Scientist: How does an antibody hold a surface where aromatic and aliphatic side chains lie among charged and polar ones? It has to cover the greasy parts without stranding polar groups away from water. That is the problem on this type II toxin-antitoxin system RelE/ParE family toxin from Bacteroidota.

The target sequence is: MKVKIHPKALATIDAISDFVESKNTKGSGRRYAMRFKATILKLAIPNIDYPVCHHPTLAQFKYSCSHFNDWVIVFKVNQNKELVVYEIIHASLLG

The starting antibody Fv, numbered sequentially along each chain, is: VH: EVQLVQSGAEVKKPGSSVKVSCKASGGTFSSYAISWVRQAPGQGLEWMGGILIISGSTDYAQKFQGRVTITADESTSTAYMELSSLRSEDTAVYYCARGSLTKSTYESWGQGTLVTVSS VL: NFMLTQPHSVSESPGKTVTISCTRSSGSIRSSYLYWYQQRPGSAPTTVIYRYDKRPSGVPDRFSGSIDSSSNSASLTISGLKTEDEADYYCQSFDYSLSSNVFGGGTKLTVL

Co-folded model of the target and the binder:
């Protein structure tokens, strides 16, 4: 199954990576971003029914949620059987 | 502090269509959904449908399925609701409302657009 | 596939406390978040409570929300009533089975 990351979500991962780098040792941000993306790739399991998010707006549009640490990964499988990540948001900000 | 400004009042004949605009200012337009809710004179609020901006995904109340089309133009930060085959029962104030992922639905409302359908 | 039922009207004197109920007809009130909107005459609605009991910035703390599982209802409570609180109040929840937003019928609050 092909995985796509919307440019907005990719920019968010980059911003998180920069923050981690600024608070830790050299290369820490890149390793964090690699683990983040690896977690996203693991979501792509063929023939799985992904439950919709509990958030009303995301549920209305049939979006699914998963997590990496405190980050919520907002995604949907499109009609081409591709997993698309649309948003990355900190769990404390998701209302 | 998101402000939603809607287009002006309209008078329409039965059988025609109306397209109401909702321009957002402040915040990031692509981060939220725009919903459309109407209120007939002296009546309560009725949800019509909405659009999630980042993906363009739409959802419509079953009552309006086939008559309502909701779109958005990210370059102008404007959402649109078009209602076709108008009837006198469609006379109402039409509101747009913004929901964000951080606060849930309807955190900001437009000022409303009166649509009068009369023969 | 559920309805939200509100009383048609409530009234109370300035300085007193009023409670507006919102009863869900089927399924648990806890299965979907519930929201409260205020609409003053001639104005657009504004949100006064989100996610059962939370106030947006700028909403006075005399507005509070709660739920009661035994009656399958939510309540909006307004203490220290002011004449400016005279408005229509609507509750709203999302129906996950229909992917639909459900509004209560509205309650007219009169401040005598």
């Amino acid at each position: 199954m092909k995985v796509k990351i919307h440019p907005k979500a990719l920019a968010t991962i980059d911003a998180i990576s920069d923050f981690v780098e600024s608070k830790n040792t050299k290369g820490s941000g890149r390793r964090y971003a690699m683990r983040f993306k690896a977690t996203i790739l693991k979501l792509a399991i063929p023939n799985i029914d992904y439950p919709v998010c509990h958030h009303p707006t995301l549920a209305q549009f049939k979006y699914s949620c998963s997590h990496f640490n405190d980050w919520v990964i907002v995604f949907k499988v499109n009609q081409n059987k591709e997993l698309v990540v649309y948003e990355i948001i900190h769990a404390s900000l998701l209302g | 502090e998101v402000q939603l400004v809607q287009s002006g009042a309209e008078v329409k004949k039965p059988g025609s269509s109306v397209k109401v605009s909702c321009k957002a200012s402040g915040g990031t337009f692509s981060s939220y959904a725009i919903s459309w809710v109407r209120q007939a004179p002296g009546q309560g609020l009725e949800w019509m449908g909405g659009i999630l901006i980042i993906s363009g995904s739409t959802d419509y109340a079953q009552k309006f399925q086939g008559r309502v089309t909701i779109t958005a133009d990210e370059s102008t930060s404007t959402a649109y609701m078009e209602l076709s085959s108008l009837r006198s029962e469609d006379t109402a104030v039409y509101y747009c409302a913004r929901g964000s992922l951080t606060k849930s639905t309807y955190e900001s409302w437009g000022q409303g657009t009166l649509v009068t359908v009369s023969s | 596939n559920f309805m939200l039922t509100q009383p048609h009207s409530v009234s109370e004197s300035p300085g007193k406390t009023v409670t507006i109920s919102c009863t869900r007809s089927s399924g648990s009130i806890r299965s979907s978040y519930l929201y409260w909107y205020q609409q003053r005459p001639g104005s657009a609605p504004t949100t006064v409570i989100y996610r059962y009991d939370k106030r947006p910035s700028g909403v006075p703390d005399r507005f509070s929300g709660s739920i009661d599982s035994s009656s399958n209802s939510a309540s909006l409570t307004i203490s220290g009533l002011k004449t400016e609180d005279e408005a229509d109040y609507y509750c709203q929840s999302f129906d996950y089975s229909l992917s639909s937003n459900v509004f209560g019928g509205g309650t007219k609050l009169t401040v005598l």

Colleague: Every structure and outcome here reflects a computed picture of the interface, with nothing measured at the bench. Each variant is compared with the parent sequence, meaning the best design up to that point.

Scientist: Light-chain F94 rests against target P56, A59 and Q60. What does F94H do?

Colleague: It is predicted to weaken binding greatly, and no reliable bound arrangement emerges. Histidine is smaller and more polar than phenylalanine, so it probably covers this helical patch poorly. F94 stays.

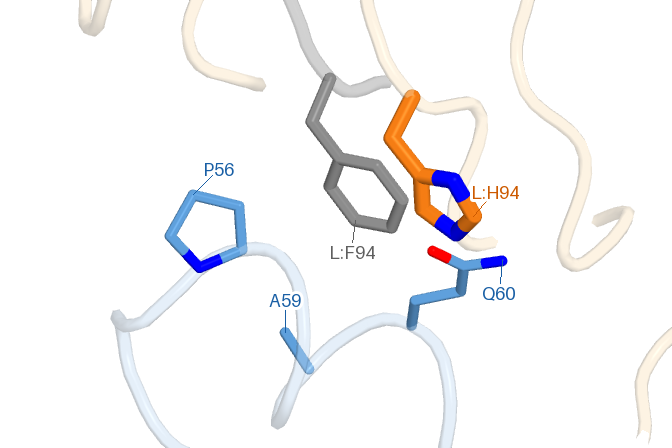
Light-chain F94H is shown near target P56, A59 and Q60, with the old side chain gray, the new one orange and target residues blue. Dashes in these pictures mark polar contacts in a single prediction; the text follows the consensus of the predictions, so the two can differ.

Scientist: And heavy-chain T105P? That threonine in CDR-H3 has no consistent contact with the target.

Colleague: This change is expected to enhance affinity, and it enters the parent sequence. The proline only grazes target T57, which explains little. Its ring restricts the backbone, so it may hold the loop in a useful shape.

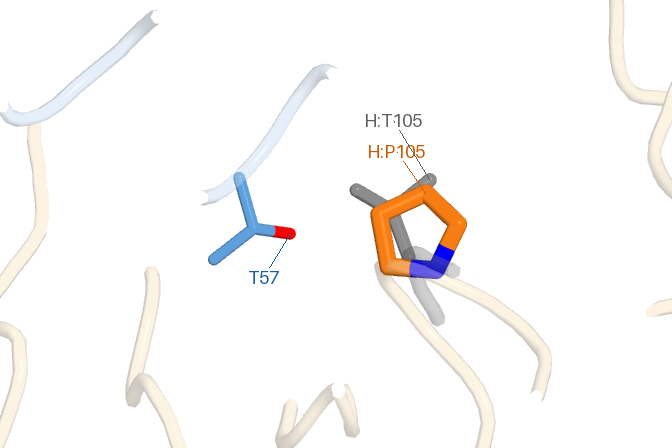
Heavy-chain T105P is shown beside target T57.

Scientist: Take light-chain R51N with Y96I. R51 lies against target G95, while Y96 hydrogen-bonds to the backbone of target H54 and contacts H54 and A59.

Colleague: Together they are predicted to destabilize the complex severely, so neither is kept. The new contacts are uncertain. Isoleucine cannot supply tyrosine's hydrogen bond, but losing the arginine could also contribute.

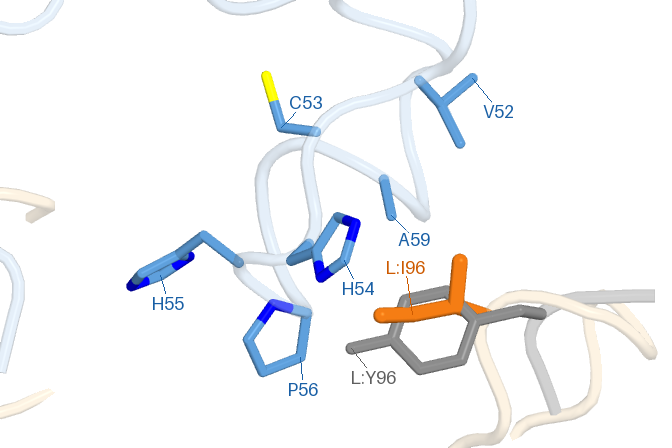
Light-chain Y96I is shown with target residues including H54, P56 and A59.

Scientist: Heavy-chain D59 sits against target Q60 and F61. How does D59L fare?

Colleague: A large reduction in affinity is expected, and D59 remains. The variant has no dependable placement on the target. Leucine might seem suited to a nearby aromatic ring, but this position may need a polar partner for target Q60.

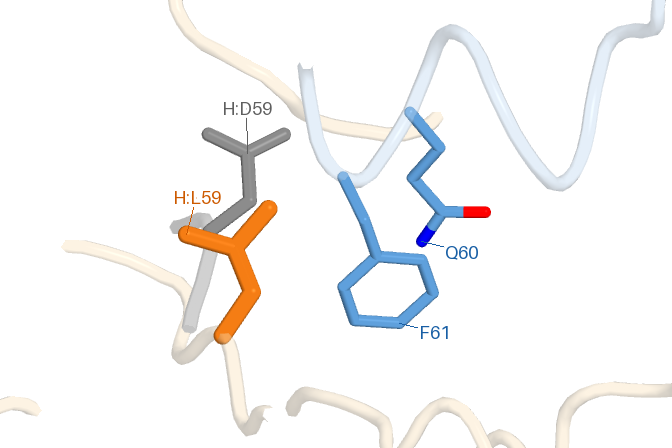
Heavy-chain D59L is shown next to target Q60 and F61.

Scientist: What about heavy-chain S57N with light-chain Y96H? The serine touches target F61, and the tyrosine has its bond to the target H54 backbone.

Colleague: The pair is predicted to weaken binding and is set aside. The bound geometry is unclear. The shorter histidine may miss that backbone, or asparagine may crowd its neighbors, and this variant cannot separate the two.

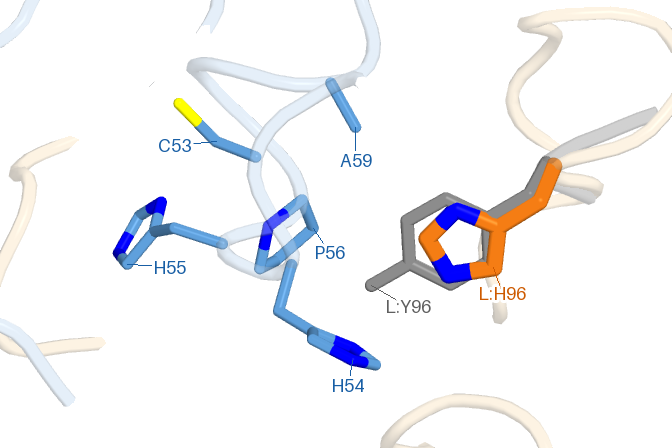
Light-chain Y96H is shown near target C53, H54, H55, P56 and A59.

Scientist: Heavy-chain L101 nestles against target T57 and L58, and its backbone hydrogen-bonds to target H55. What follows from L101T?

Colleague: It is predicted to destabilize the complex, so leucine stays. No trustworthy contacts can be assigned. Threonine is shorter, more polar and branched close to the backbone, so it plausibly fills the space beside target L58 less well.

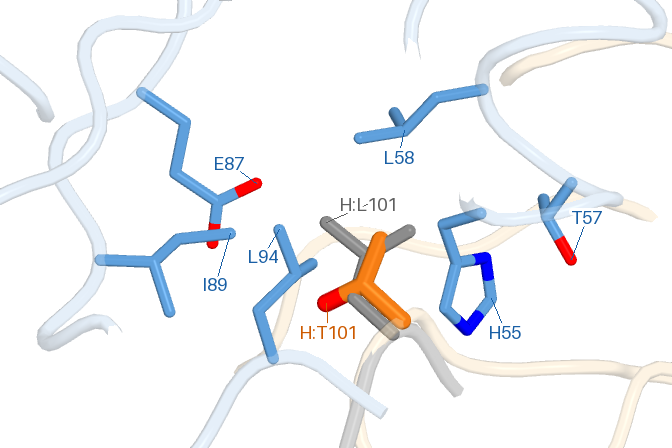
Heavy-chain L101T is shown among target residues including H55, T57 and L58.

Scientist: Suppose heavy-chain L52M comes with G99Q. L52 contacts target F61 and Y63, while G99 has no regular partner on the target.

Colleague: That combination is predicted to strengthen binding, and both changes join the parent sequence. M52 keeps the same aromatic neighbors, and Q99 hydrogen-bonds to target Q60. Heavy-chain S30 and S57 gain hydrogen bonds to target K8 and K76, respectively, while light-chain S99 loses its bond to target K62. Glutamine may bridge a gap, and flexible methionine may fit the rings better, but neither can take the credit alone.

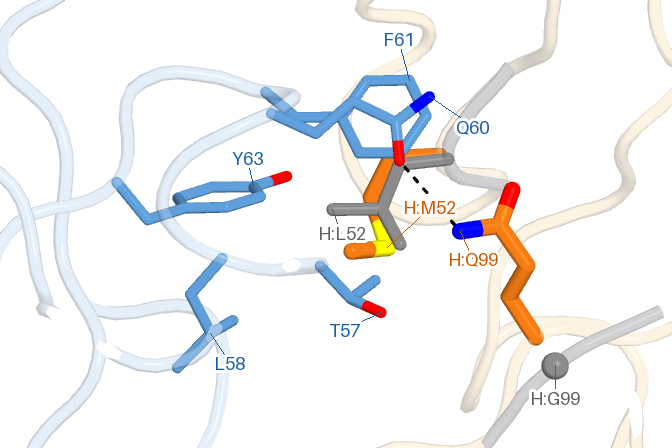
Heavy-chain L52M and G99Q are shown with target T57, L58, Q60, F61 and Y63.

Scientist: What does light-chain Y96H do by itself? The tyrosine now lies against target P56 and A59, still bonded to the H54 backbone.

Colleague: It is expected to reduce affinity and is not retained. Histidine merely brushes target H54 and A59, without the hydrogen bond, which suggests that a ring needs tyrosine's reach here. Farther away, heavy-chain S31 gains a bond to target E87, and heavy-chain S30 loses its bond to target K8.

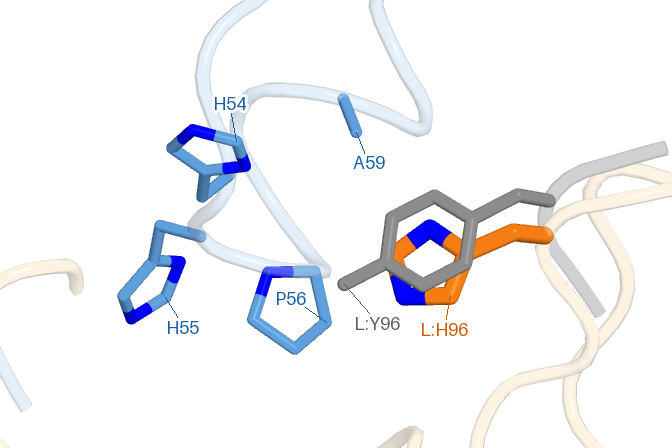
Light-chain Y96H is shown beside target H54, H55, P56 and A59.

Scientist: Light-chain F94Y adds a hydroxyl to the ring that covers target P56, A59 and Q60. What happens?

Colleague: The prediction is weakened binding, so phenylalanine remains. Tyrosine touches the same residues, while light-chain S99 switches its hydrogen bond from the target Q60 backbone to K62. Those contacts do not clearly explain the loss. Taken with F94H, it suggests that this patch prefers a nonpolar ring.

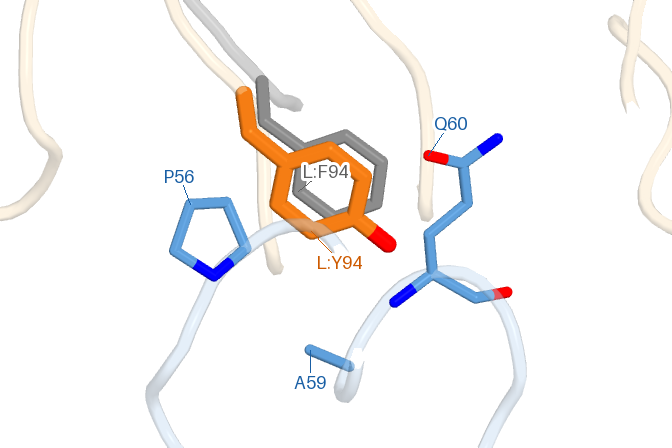
Light-chain F94Y is shown against target P56, A59 and Q60.

Scientist: How about light-chain S99N, at the serine that bonds to the backbone of target Q60?

Colleague: Expected affinity is about the same, and the parent sequence keeps serine. Asparagine preserves the hydrogen bond and also leans on Q60. Either small polar side chain seems able to do this job.

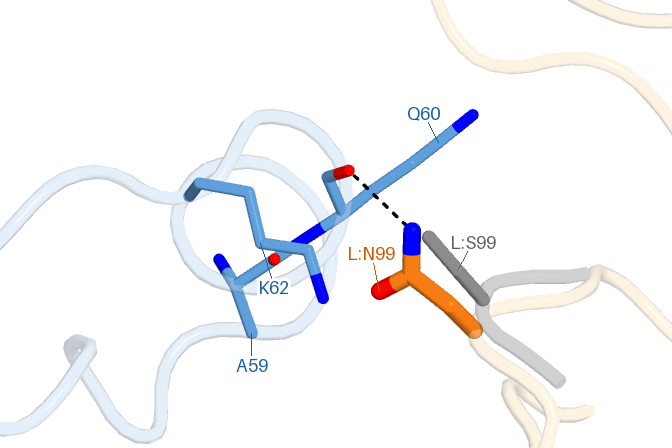
Light-chain S99N is shown near target A59, Q60 and K62.

Scientist: Consider heavy-chain T28Q with S55Y. T28 just skims target K8, while S55 hydrogen-bonds to target Y63 and contacts Y63 and Y86.

Colleague: This variant is predicted to destabilize the complex, and both changes are dropped. Q28 makes no lasting contact. Y55 meets target H6 and Y86 and hydrogen-bonds to E87 and the Y86 backbone, but the bond to Y63 disappears. Heavy-chain I54 also loses target H6 and Y86, and heavy-chain S30 loses target K8. The bulky ring may gain its contacts by displacing its neighbor, though T28Q could share the blame.

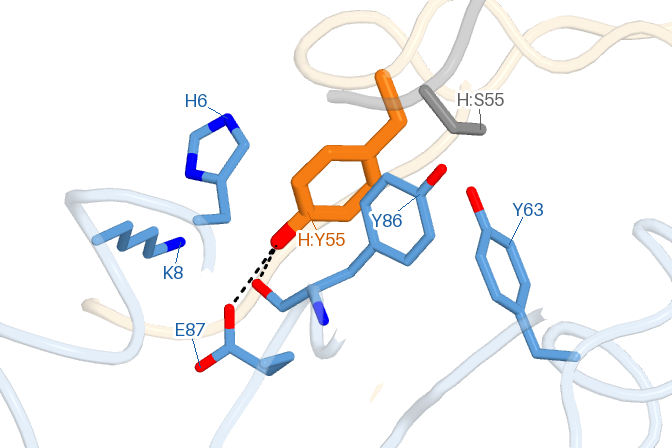
Heavy-chain S55Y is shown with target H6, K8, Y63, Y86 and E87.

Scientist: Light-chain Y96S keeps a hydroxyl, where tyrosine bonds to the target H54 backbone and covers P56 and A59. How does it compare?

Colleague: Affinity is expected to fall sharply, so Y96 stays. Serine has no persistent contact with the target, and light-chain S99 again trades the target Q60 backbone for K62. A hydroxyl on so short a side chain probably cannot span the distance.

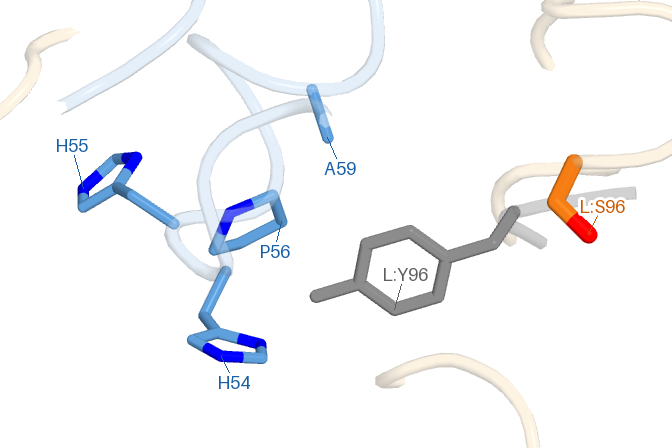
Light-chain Y96S is shown near target H54, H55, P56 and A59.

Scientist: And light-chain Y96A, with a methyl group where tyrosine meets target H54, P56 and A59?

Colleague: It is predicted to weaken binding greatly and is discarded. No convincing bound structure appears. Alanine offers neither the ring nor the hydroxyl, and the substitutions at this position together suggest that both matter.

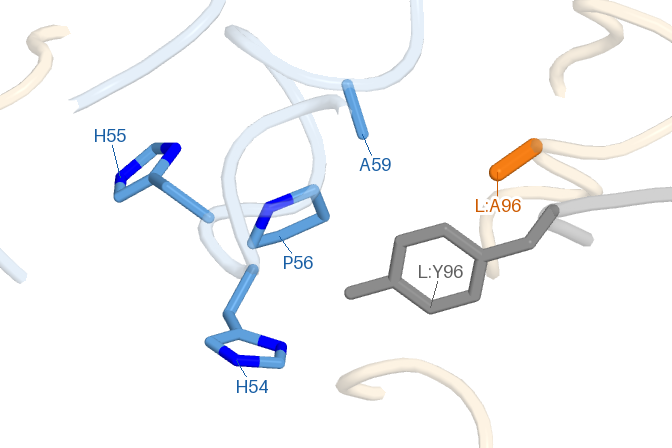
Light-chain Y96A is shown with target H54, H55, P56 and A59.

Scientist: What does heavy-chain S55D do? The serine hydrogen-bonds to target Y63 and sits against Y63 and Y86.

Colleague: Aspartate is predicted to stabilize the complex, and it becomes part of the parent sequence. It keeps the Y63 bond and the Y86 contact and adds a salt bridge to target K76, although heavy-chain S57 loses touch with target F61. The likely advantage is a negative charge near the lysine, on a side chain compact enough to avoid the crowding suspected with tyrosine.

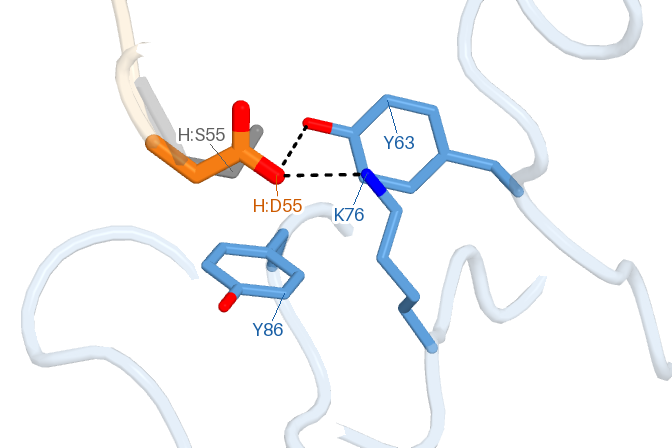
Heavy-chain S55D is shown beside target Y63, K76 and Y86.

Scientist: Light-chain N101 makes only glancing contact with target Q60. What about N101T?

Colleague: Predicted binding is essentially unchanged, so asparagine stays. Threonine's contact is just as faint, and light-chain S99 shifts from the target Q60 backbone to K62. Since that shift also appears here, it probably does not explain the losses with F94Y or Y96S.

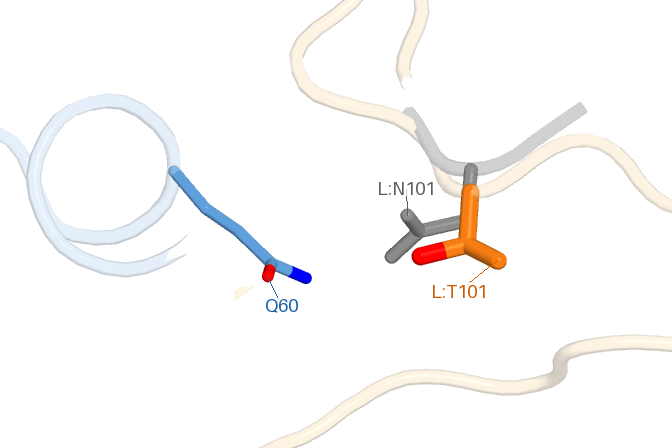
Light-chain N101T is shown near target Q60.

Scientist: What comes of heavy-chain I53V with light-chain P56F? Neither original residue steadily touches the target.

Colleague: The complex is predicted to be about as stable as before, and neither change is adopted. The replacements also make no sustained contact, which probably explains the small effect.

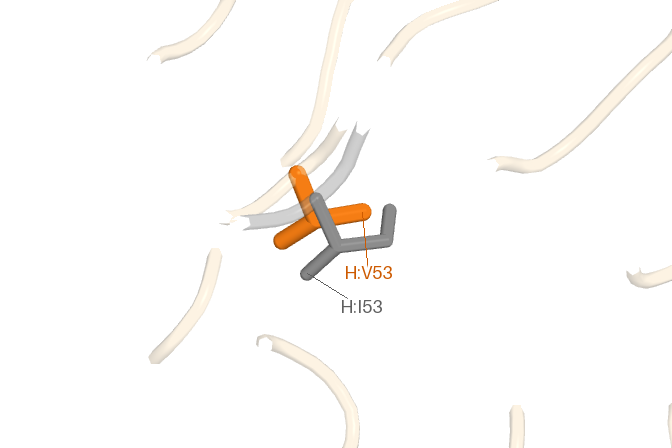
Heavy-chain I53V is shown with no target residue close enough to draw.

Scientist: And heavy-chain I53V alone, at that same position without a regular target contact?

Colleague: It leaves expected affinity about level, so isoleucine remains. Valine does not engage the target either. Light-chain F94 loses its contact with target A59, with no evident cost.

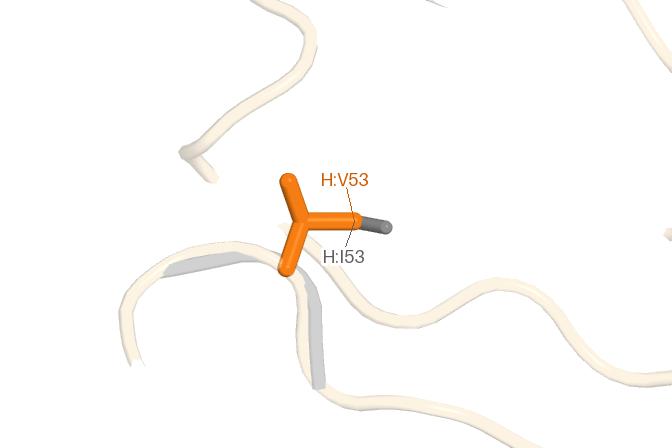
Heavy-chain I53V is shown without any target residue in drawing range.

Scientist: Which design comes out best overall?

Colleague: It carries heavy-chain L52M, S55D, G99Q and T105P with the starting light chain. It is predicted to bind far more strongly than the start, and its interface is modelled with confidence.

Its sequence is: VH: EVQLVQSGAEVKKPGSSVKVSCKASGGTFSSYAISWVRQAPGQGLEWMGGIMIIDGSTDYAQKFQGRVTITADESTSTAYMELSSLRSEDTAVYYCARQSLTKSPYESWGQGTLVTVSS VL: NFMLTQPHSVSESPGKTVTISCTRSSGSIRSSYLYWYQQRPGSAPTTVIYRYDKRPSGVPDRFSGSIDSSSNSASLTISGLKTEDEADYYCQSFDYSLSSNVFGGGTKLTVL

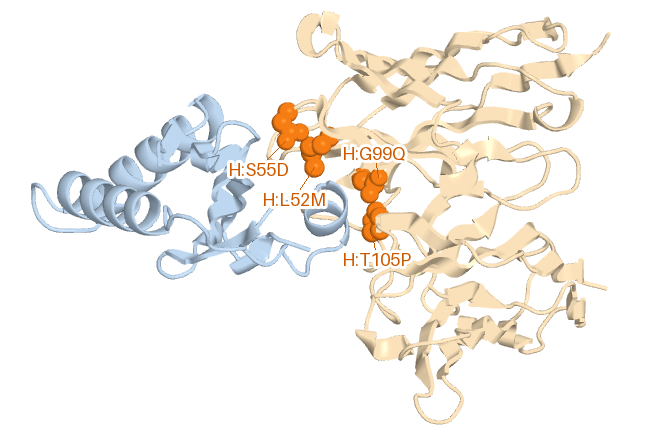
The whole final complex is shown with the target pale blue, the binder pale orange and side chains that differ from the start as orange spheres.

Scientist: So what does this target want from a binder?

Colleague: The predictions favor aromatic cover around target P56 and A59. That means a nonpolar ring at light-chain 94 and a tyrosine at light-chain 96, long enough to bond to the target H54 backbone. They also favor leucine at heavy-chain 101, against target T57 and L58, and proline at heavy-chain 105, perhaps for loop shape.

Among the polar contacts, they favor a compact acid at heavy-chain 55 for target K76 and Y63, and aspartate at heavy-chain 59, which hydrogen-bonds to target Q60 in the best design. Heavy-chain M52 and Q99 are supported as a pair, with methionine against target F61 and Y63 and glutamine bonding to target T57 and Q60.

Heavy-chain 53 and light-chain 99 and 101 tolerate conservative changes without gain. The predictions argue against shortening light-chain Y96 or heavy-chain L101, adding polarity to light-chain F94, making heavy-chain D59 greasy and, less certainly, putting a bulky ring at heavy-chain 55.